Design review of a minibinder against the PhoH2 PINc domain

The binder covers an exposed strand edge on the PINc domain of Mycolicibacterium smegmatis PhoH2, along with a largely hydrophobic patch of helix and loop on either side.

Target sequence: RTYVLDTSVLLSDPWACTRFAEHEVVVPLVVISELEAKRHHHELGWFARQALRMFDDMRLEHGRLDQPVPVGTQGGTLHVELNHSDPSVLPAGFRNDSNDARILTVAANLAAEGKHVTLVSKDIPLRV

Starting binder, 63 residues: QHFKLRVVFMKSNNYEELIKFVESEPEPEGGVEVDPPDYDPDEEIDSSMYKLAKKLADLLANQ

A model of the two together, with the target as the first chain:
């Protein structure tokens, strides 16, 4: 199965990408941009920096993250998705330029290729 | 425009329960299936991703 993580998951657990067992983990590029925007946030900054450090360490170890790299201990993989942004997969009445819409668009494009895609969010606990 | 997407909201960092839940559910028939956060169903869900995913699901159901 393929799990797409939104930003809130990484802000609650910087190492979430390692926790999906043998499954494929996908992080849309816009999620990285949102983490960068939180680097110096008074409450979330530490979590954002840990997640970004993890991605930097993996990139240095494997050379690139836009292709799957091994994570965890159960055969799972991770990549940062630079593509799959084509909005034509979405219905014409769905027009939204938000980062959440961009994340949904990536997940929808992956699903349109025949992958079994689950988008994981945690939009509630970290807002307190 | 033919895809099957599930959107799930985590209450805790229990990844094993999340994975078991996803594996136990039937595949979506089409469009977007949104599993709401586990809280009072009468409350307005104050999540931008949830609201947006529901809007997408509703649009696809009305095609």
């Amino acid at each position: 199965r393929t799990y797409v993580l939104d930003t809130s998951v990484l802000l609650s657990d910087p190492w979430a990408c390692t926790r999906f067992a043998e499954h494929e983990v996908v992080v849309p590029l816009v999620v990285i941009s949102e983490l960068e925007a939180k680097r110096h946030h008074h409450e979330l900054g530490w979590f954002a920096r840990q997640a970004l450090r993890m991605f930097d360490d993996m990139r240095l170890e494997h050379g690139r993250l836009d292709q799957p790299v091994p994570v965890g201990t159960q055969g799972g993989t991770l990549h940062v998705e630079l593509n799959h942004s084509d909005p034509s997969v979405l219905p014409a009445g769905f027009r939204n330029d938000s980062n959440d819409a961009r994340i949904l668009t990536v997940a929808a494009n992956l699903a349109a290729e025949g992958k079994h895609v689950t988008l994981v969010s945690k939009d509630i606990p970290l807002r307190v | 425009q033919h895809f099957k997407l599930r959107v799930v909201f985590m209450k805790s960092n229990n990844y094993e329960e999340l994975i078991k839940f996803v594996e136990s559910e039937p595949e979506p028939e089409g469009g977007v299936e949104v599993d709401p956060p586990d809280y009072d169903p009468d409350e307005e869900i104050d999540s931008s991703m949830y609201k947006l995913a529901k809007k997408l699901a509703d649009l696809l159901a009305n095609q």

The binder's strand pairs with target V117 to S121. Its first helix lies over target F20, and its second runs past target D100 and L104 to the loop carrying P91 and F94. All structures and binding effects here are computed, and none is measured by experiment. Each step alters the parent sequence, meaning the best design so far.

Step 1. The changes are E23D and L59F. Binder E23 hydrogen-bonds to target H23 but sits near the like-charged target E22, while binder L59 rests on target P91, G93 and F94. Computed binding goes up, and both changes enter the parent sequence. Binder D23 forms a salt bridge with target R1, and F59 lies against target P91 and F94. Better charge pairing, aromatic packing or both may be responsible.

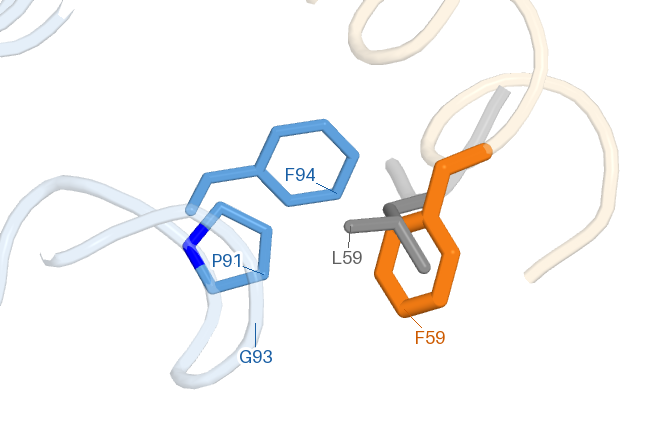
L59F beside target P91, G93 and F94, with the old side chain gray, the new one orange and target residues blue. The close-ups each come from a single predicted structure, whose polar contacts are dashed; only those that persist from model to model count as bonds in the text.

Step 2. D42G changes a binder loop residue with no lasting target contact. Predicted binding is essentially unchanged, so the parent sequence stays. Glycine makes no steady contact either, as expected away from the interface.

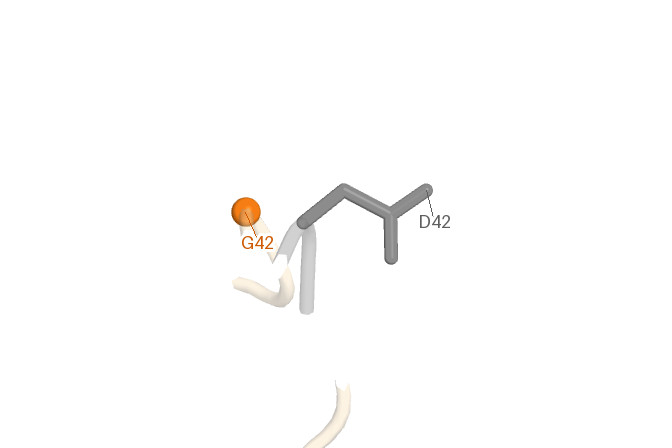
D42G, with no target residue near enough to draw.

Step 3. F9S, Y15E and F59T replace aromatic residues. Binder F9 touches target S121, Y15 hydrogen-bonds to target D13 and covers A16, R19 and F20, and F59 meets target P91 and F94. Predicted affinity is far lower, and the set is dropped. S9 only grazes the target, E15 has no stable partner, and T59 loses target F94. Lost packing is a likely cause, though the share of each change is unknown.

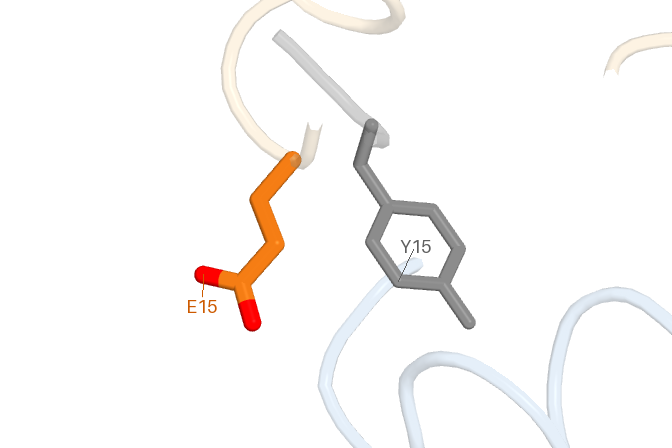
Y15E, with the old binder overlaid on the new pose and no target residue near enough to draw.

Step 4. F9S comes with V22Q and K55I. The old residues contact, respectively, target S121, target R1 and Y3, and target F94. The calculation strongly disfavors the set. S9 hydrogen-bonds to target D123, Q22 does so to target R1 and T118, and I55 stays on target F94. The new polar bonds may not repay the removal of hydrophobic side chains. F9S is shared with step 3 but is not isolated.

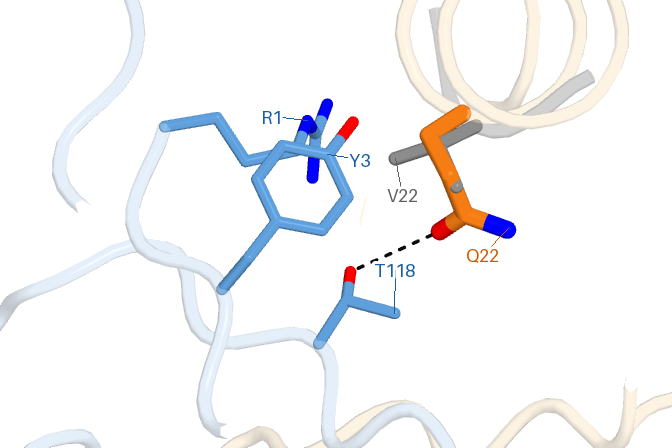
V22Q with target R1, Y3 and T118.

Step 5. L5F changes a strand residue touching target A107 and V117, and M49H a second-helix residue against target D100, I103, L104 and L119. Computed binding goes down sharply, and neither is kept. F5 additionally reaches target L104, A108 and A111, while H49 retains most of methionine's neighbors and adds target D6. Despite the wider contact, the rigid rings may crowd the site, or polar histidine may be costly to bury.

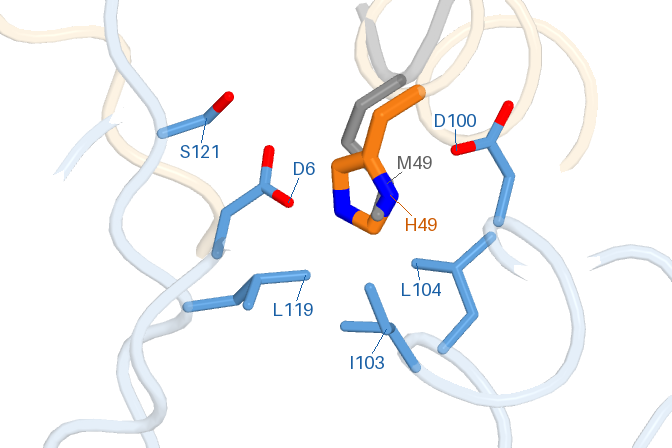
M49H among target D6, D100, I103, L104, L119 and S121.

Step 6. This step combines M10P, I19V and Y39D. Binder M10 touches target V120 and K122 and pairs its backbone with target S121, I19 meets target F20 and H23, and Y39 brushes target D123. Predicted binding is reduced. P10 loses the pairing, V19 keeps its partners and adds target Y3, and D39 has no steady contact. Proline lacks an amide hydrogen and plausibly disturbs the strand, although the other changes may contribute.

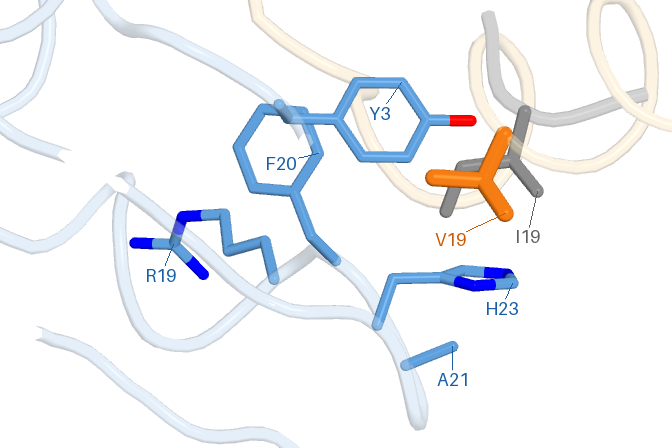
I19V with target Y3, R19, F20, A21 and H23.

Step 7. M49N and F59V alter the second helix, where M49 sits among target D100, I103, L104 and L119 and F59 covers target P91 and F94. The pair is disfavored by the calculation. N49 hydrogen-bonds to target D6 and S121 but gives up the hydrophobic neighbors, and V59 meets the same partners with a smaller side chain. Both probably bury less nonpolar surface.

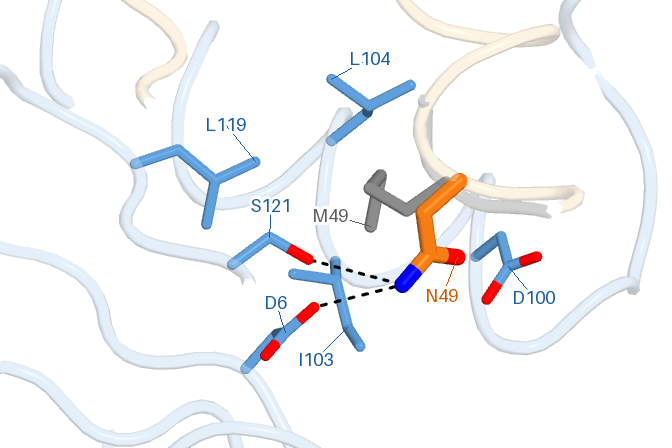
M49N among target D6, D100, I103, L104, L119 and S121.

Step 8. The changes are M10Q, S47Q and L56M. Binder M10 lies on target V120 and K122, S47 skims target K122 and D123, and L56 contacts target P91 and F94. Predicted affinity is lower. Q10 keeps the backbone pairing but loses its packing, Q47 hydrogen-bonds to target S121 and K122, and M56 adds target L90. Losing hydrophobic contact at binder position 10 may outweigh those additions.

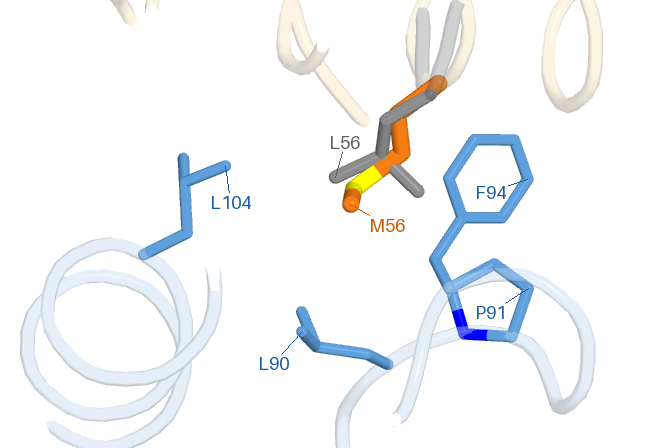
L56M with target L90, P91, F94 and L104.

Step 9. F21H changes a first-helix residue without a regular target partner, and Y39F a loop residue in faint contact with target D123. Computed binding goes down, leaving the parent sequence from step 1 in place. Neither new residue holds a target contact, so the contacts do not explain the result.

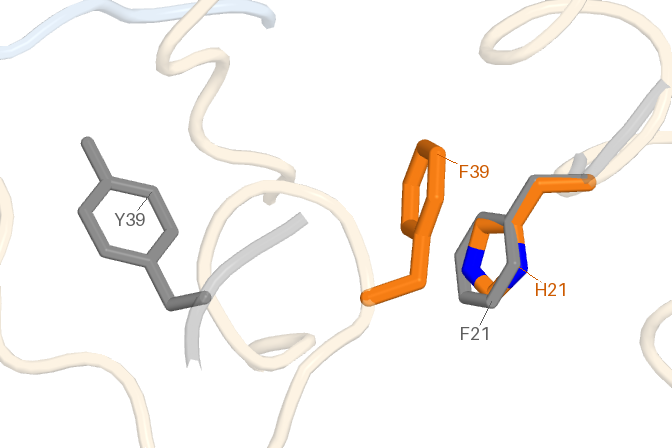
Y39F and F21H, with the old binder overlaid on the new pose and no target residue near enough to draw.

Step 10. L52Y changes a second-helix residue nestled against target F94, D100, A101 and L104. Predicted binding is slightly improved, and Y52 joins the parent sequence. Tyrosine keeps the hydrophobic partners and adds a hydrogen bond to the backbone of target F94, which may supply the small gain.

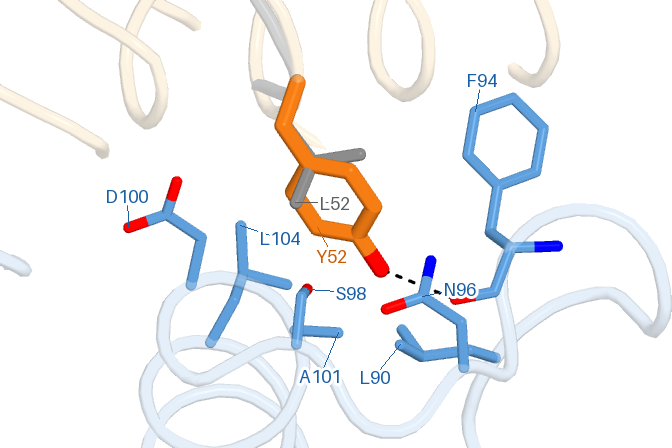
L52Y with target F94, D100, A101, L104 and their neighbors.

Step 11. K55R replaces a binder lysine lying against target F94. Predicted affinity is about the same, and the change is not adopted. Arginine touches the same ring, probably because both residues offer a long aliphatic stem.

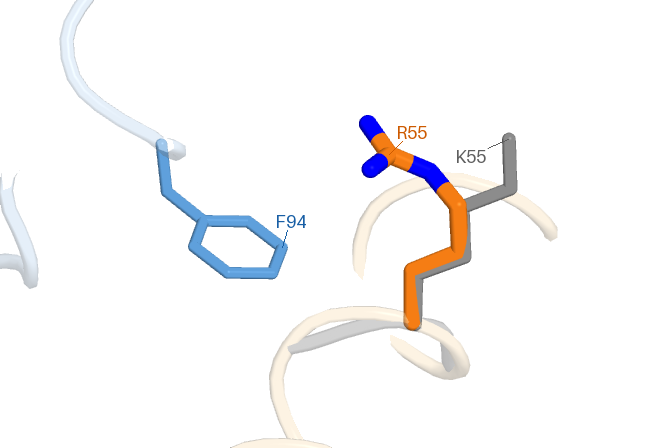
K55R beside target F94.

Step 12. N13H, L18R and I45Y come together. Binder N13 hydrogen-bonds to target K122, L18 contacts target F20 and V120, and I45 touches target D123. The calculation disfavors them. H13 loses the hydrogen bond and R18 has no lasting contact, while Y45 reaches target D123 and P125. Putting a charge where leucine covers hydrophobic surface is one plausible cost, and the lost bond is another.

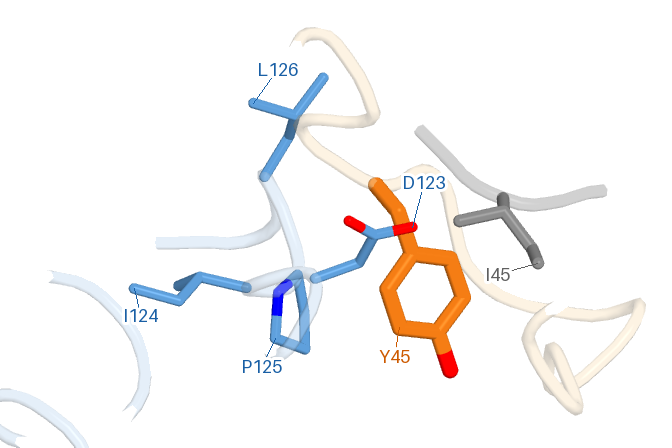
I45Y with target D123, I124, P125 and L126, the old binder overlaid on the new pose.

Step 13. The changes are P37F, Y52L and K55R. Binder P37 is a loop residue without steady target contact, Y52 bonds to the backbone of target F94 and touches A101 and L104, and K55 leans on target F94. Predicted affinity is higher, and this becomes the parent sequence. L52 resumes its earlier packing, R55 stays on target F94, and F37 finds no target partner. Nearby, binder Y39 gains a hydrogen bond to the backbone of target D123. An indirect effect of P37F on the loop is possible, but it is not tested alone.

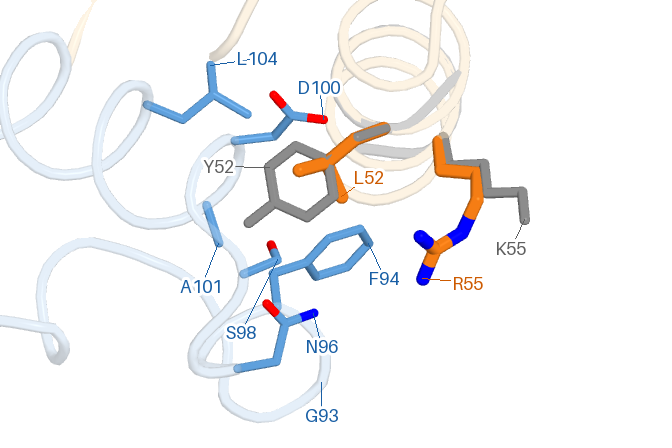
Y52L and K55R with target F94, D100, A101, L104 and their neighbors.

Step 14. This step makes F3Y, Y15F and D23E. Binder F3 sits on target V89, A108, A111 and A112, Y15 bonds to target D13 while covering A16, R19 and F20, and binder D23 pairs with target R1. Predicted binding is reduced. Binder Y3 adds a hydrogen bond to the backbone of target V89, and F15 trades its hydrogen bond for contact with target V9. Binder E23 leaves the salt bridge and returns to target H23 and E22, where charge repulsion may contribute.

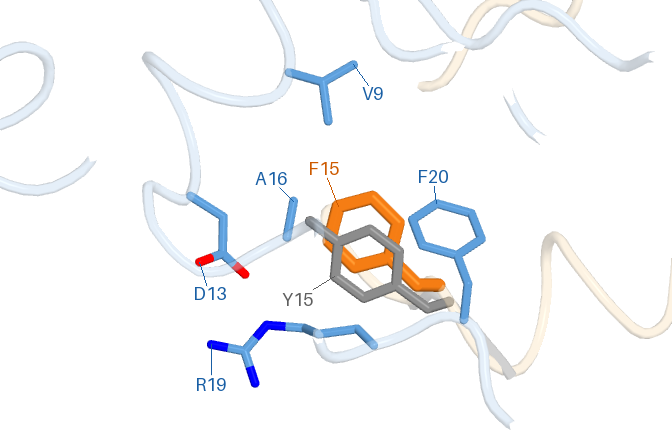
Y15F with target V9, D13, A16, R19 and F20.

Step 15. Y15F is combined with M49L and R55Q. The old residues touch, respectively, the target patch from D13 to F20, the site around target I103 and L104, and target F94. Computed binding holds roughly level, and the parent sequence stays. F15 keeps its packing, L49 contacts target D6, D100 and L104, and Q55 remains on target F94. Leucine seems an adequate nonpolar substitute, unless opposing effects cancel.

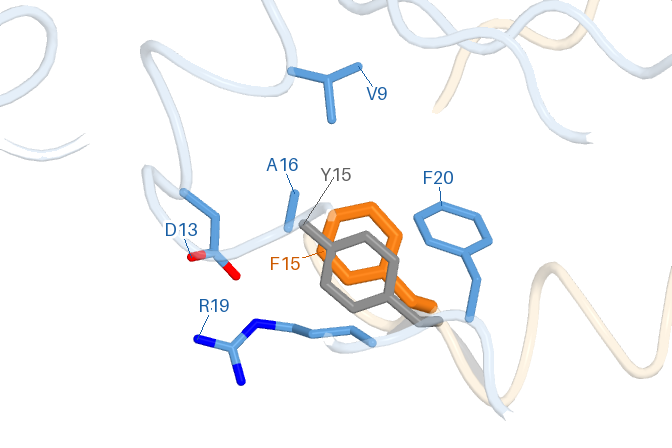
Y15F beside target V9, D13, A16, R19 and F20.

Step 16. Y15F alone removes the hydroxyl from the binder residue that hydrogen-bonds to target D13. The calculation shows no clear preference, so tyrosine remains. F15 covers target V9, D13, A16, R19 and F20, suggesting that the bond is dispensable when the ring is present.

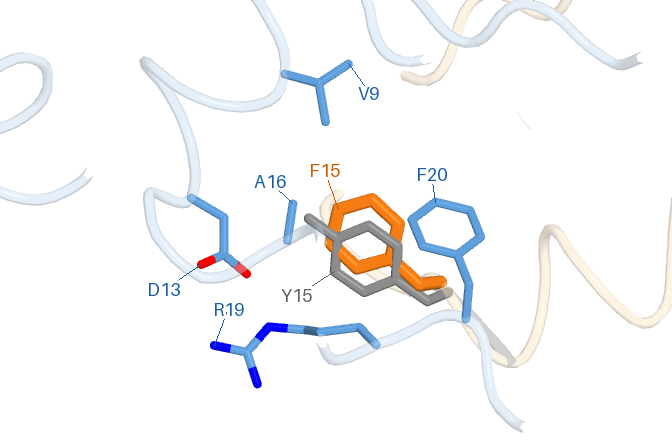
Y15F against target V9, D13, A16, R19 and F20.

Step 17. R55K replaces the binder arginine resting on target F94. Predicted binding is effectively unchanged, and arginine is retained. Lysine makes the same contact. Together with step 11, this argues that K55R does not drive the gain in step 13.

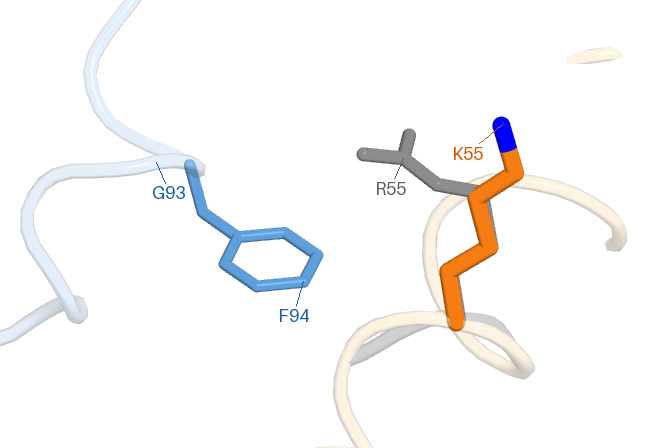
R55K with target G93 and F94.

Step 18. I19S changes a residue lying on target F20 and H23, and L56M one on target P91 and F94. Predicted affinity is lower, and both are discarded. S19 hydrogen-bonds to target H23, but neither it nor binder L18 now packs against target F20. M56 again adds target L90. Uncovering F20 is a plausible cause, though L56M also appears in the disfavored step 8.

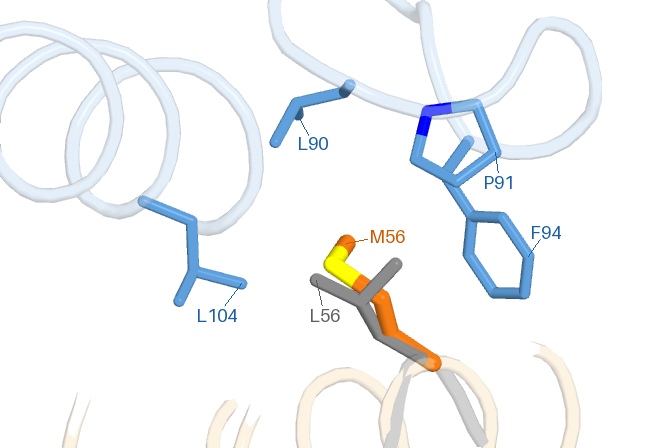
L56M beside target L90, P91, F94 and L104.

Step 19. The changes are F3Y and D46S. Binder F3 contacts target V89, A108, A111 and A112, and D46 bonds through its backbone to target D123. Computed binding hardly moves, and the parent sequence stands. Binder Y3 preserves the packing and bonds to the backbone of target V89, while S46 keeps its backbone bond, which likely explains the tolerance. With step 16, this points indirectly to D23E as the liability in step 14.

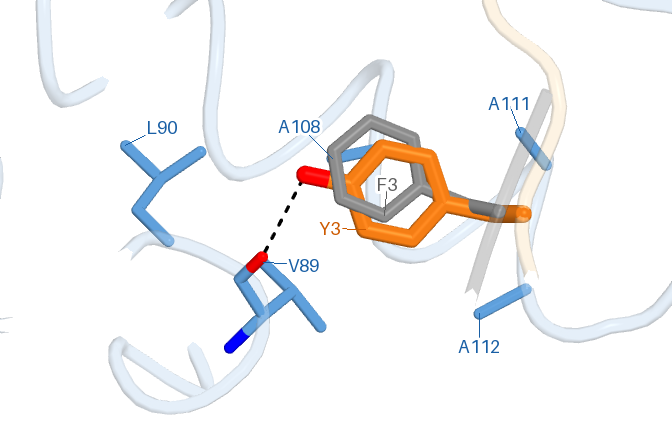
F3Y with target V89, L90, A108, A111 and A112.

The best design overall is the parent sequence from step 13. It differs from the start by E23D, P37F, K55R and L59F, has much higher predicted affinity, and its interface is modelled with confidence.

Final sequence: QHFKLRVVFMKSNNYEELIKFVDSEPEPEGGVEVDPFDYDPDEEIDSSMYKLAKRLADFLANQ

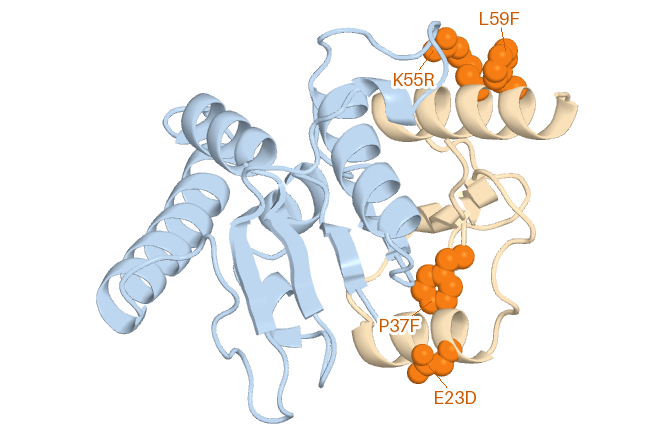
The final complex, with the target pale blue, the binder pale orange and side chains that differ from the start as orange spheres.

The predictions favor a binder whose strand pairs with target V117, L119 and S121, with hydrophobic L5, F9 and M10 retained. On the first helix, they favor an aromatic ring at position 15, aliphatic residues at 18 and 19 over target F20, and probably aspartate at 23 to meet target R1. On the second, they favor methionine or leucine at 49, leucine or tyrosine at 52, and phenylalanine at 59 against target P91 and F94. Binder position 3 accepts phenylalanine or tyrosine, and 55 accepts lysine, arginine or apparently glutamine. Binder F37 is worth keeping, although its role is unexplained.

The calculations generally disfavor proline in the strand and polar or charged replacements at binder positions 9, 10, 15, 18, 19 and 49, even when new hydrogen bonds form. These warnings come from combined changes, so the broad preference for hydrophobic coverage is better supported than the verdict on any single residue.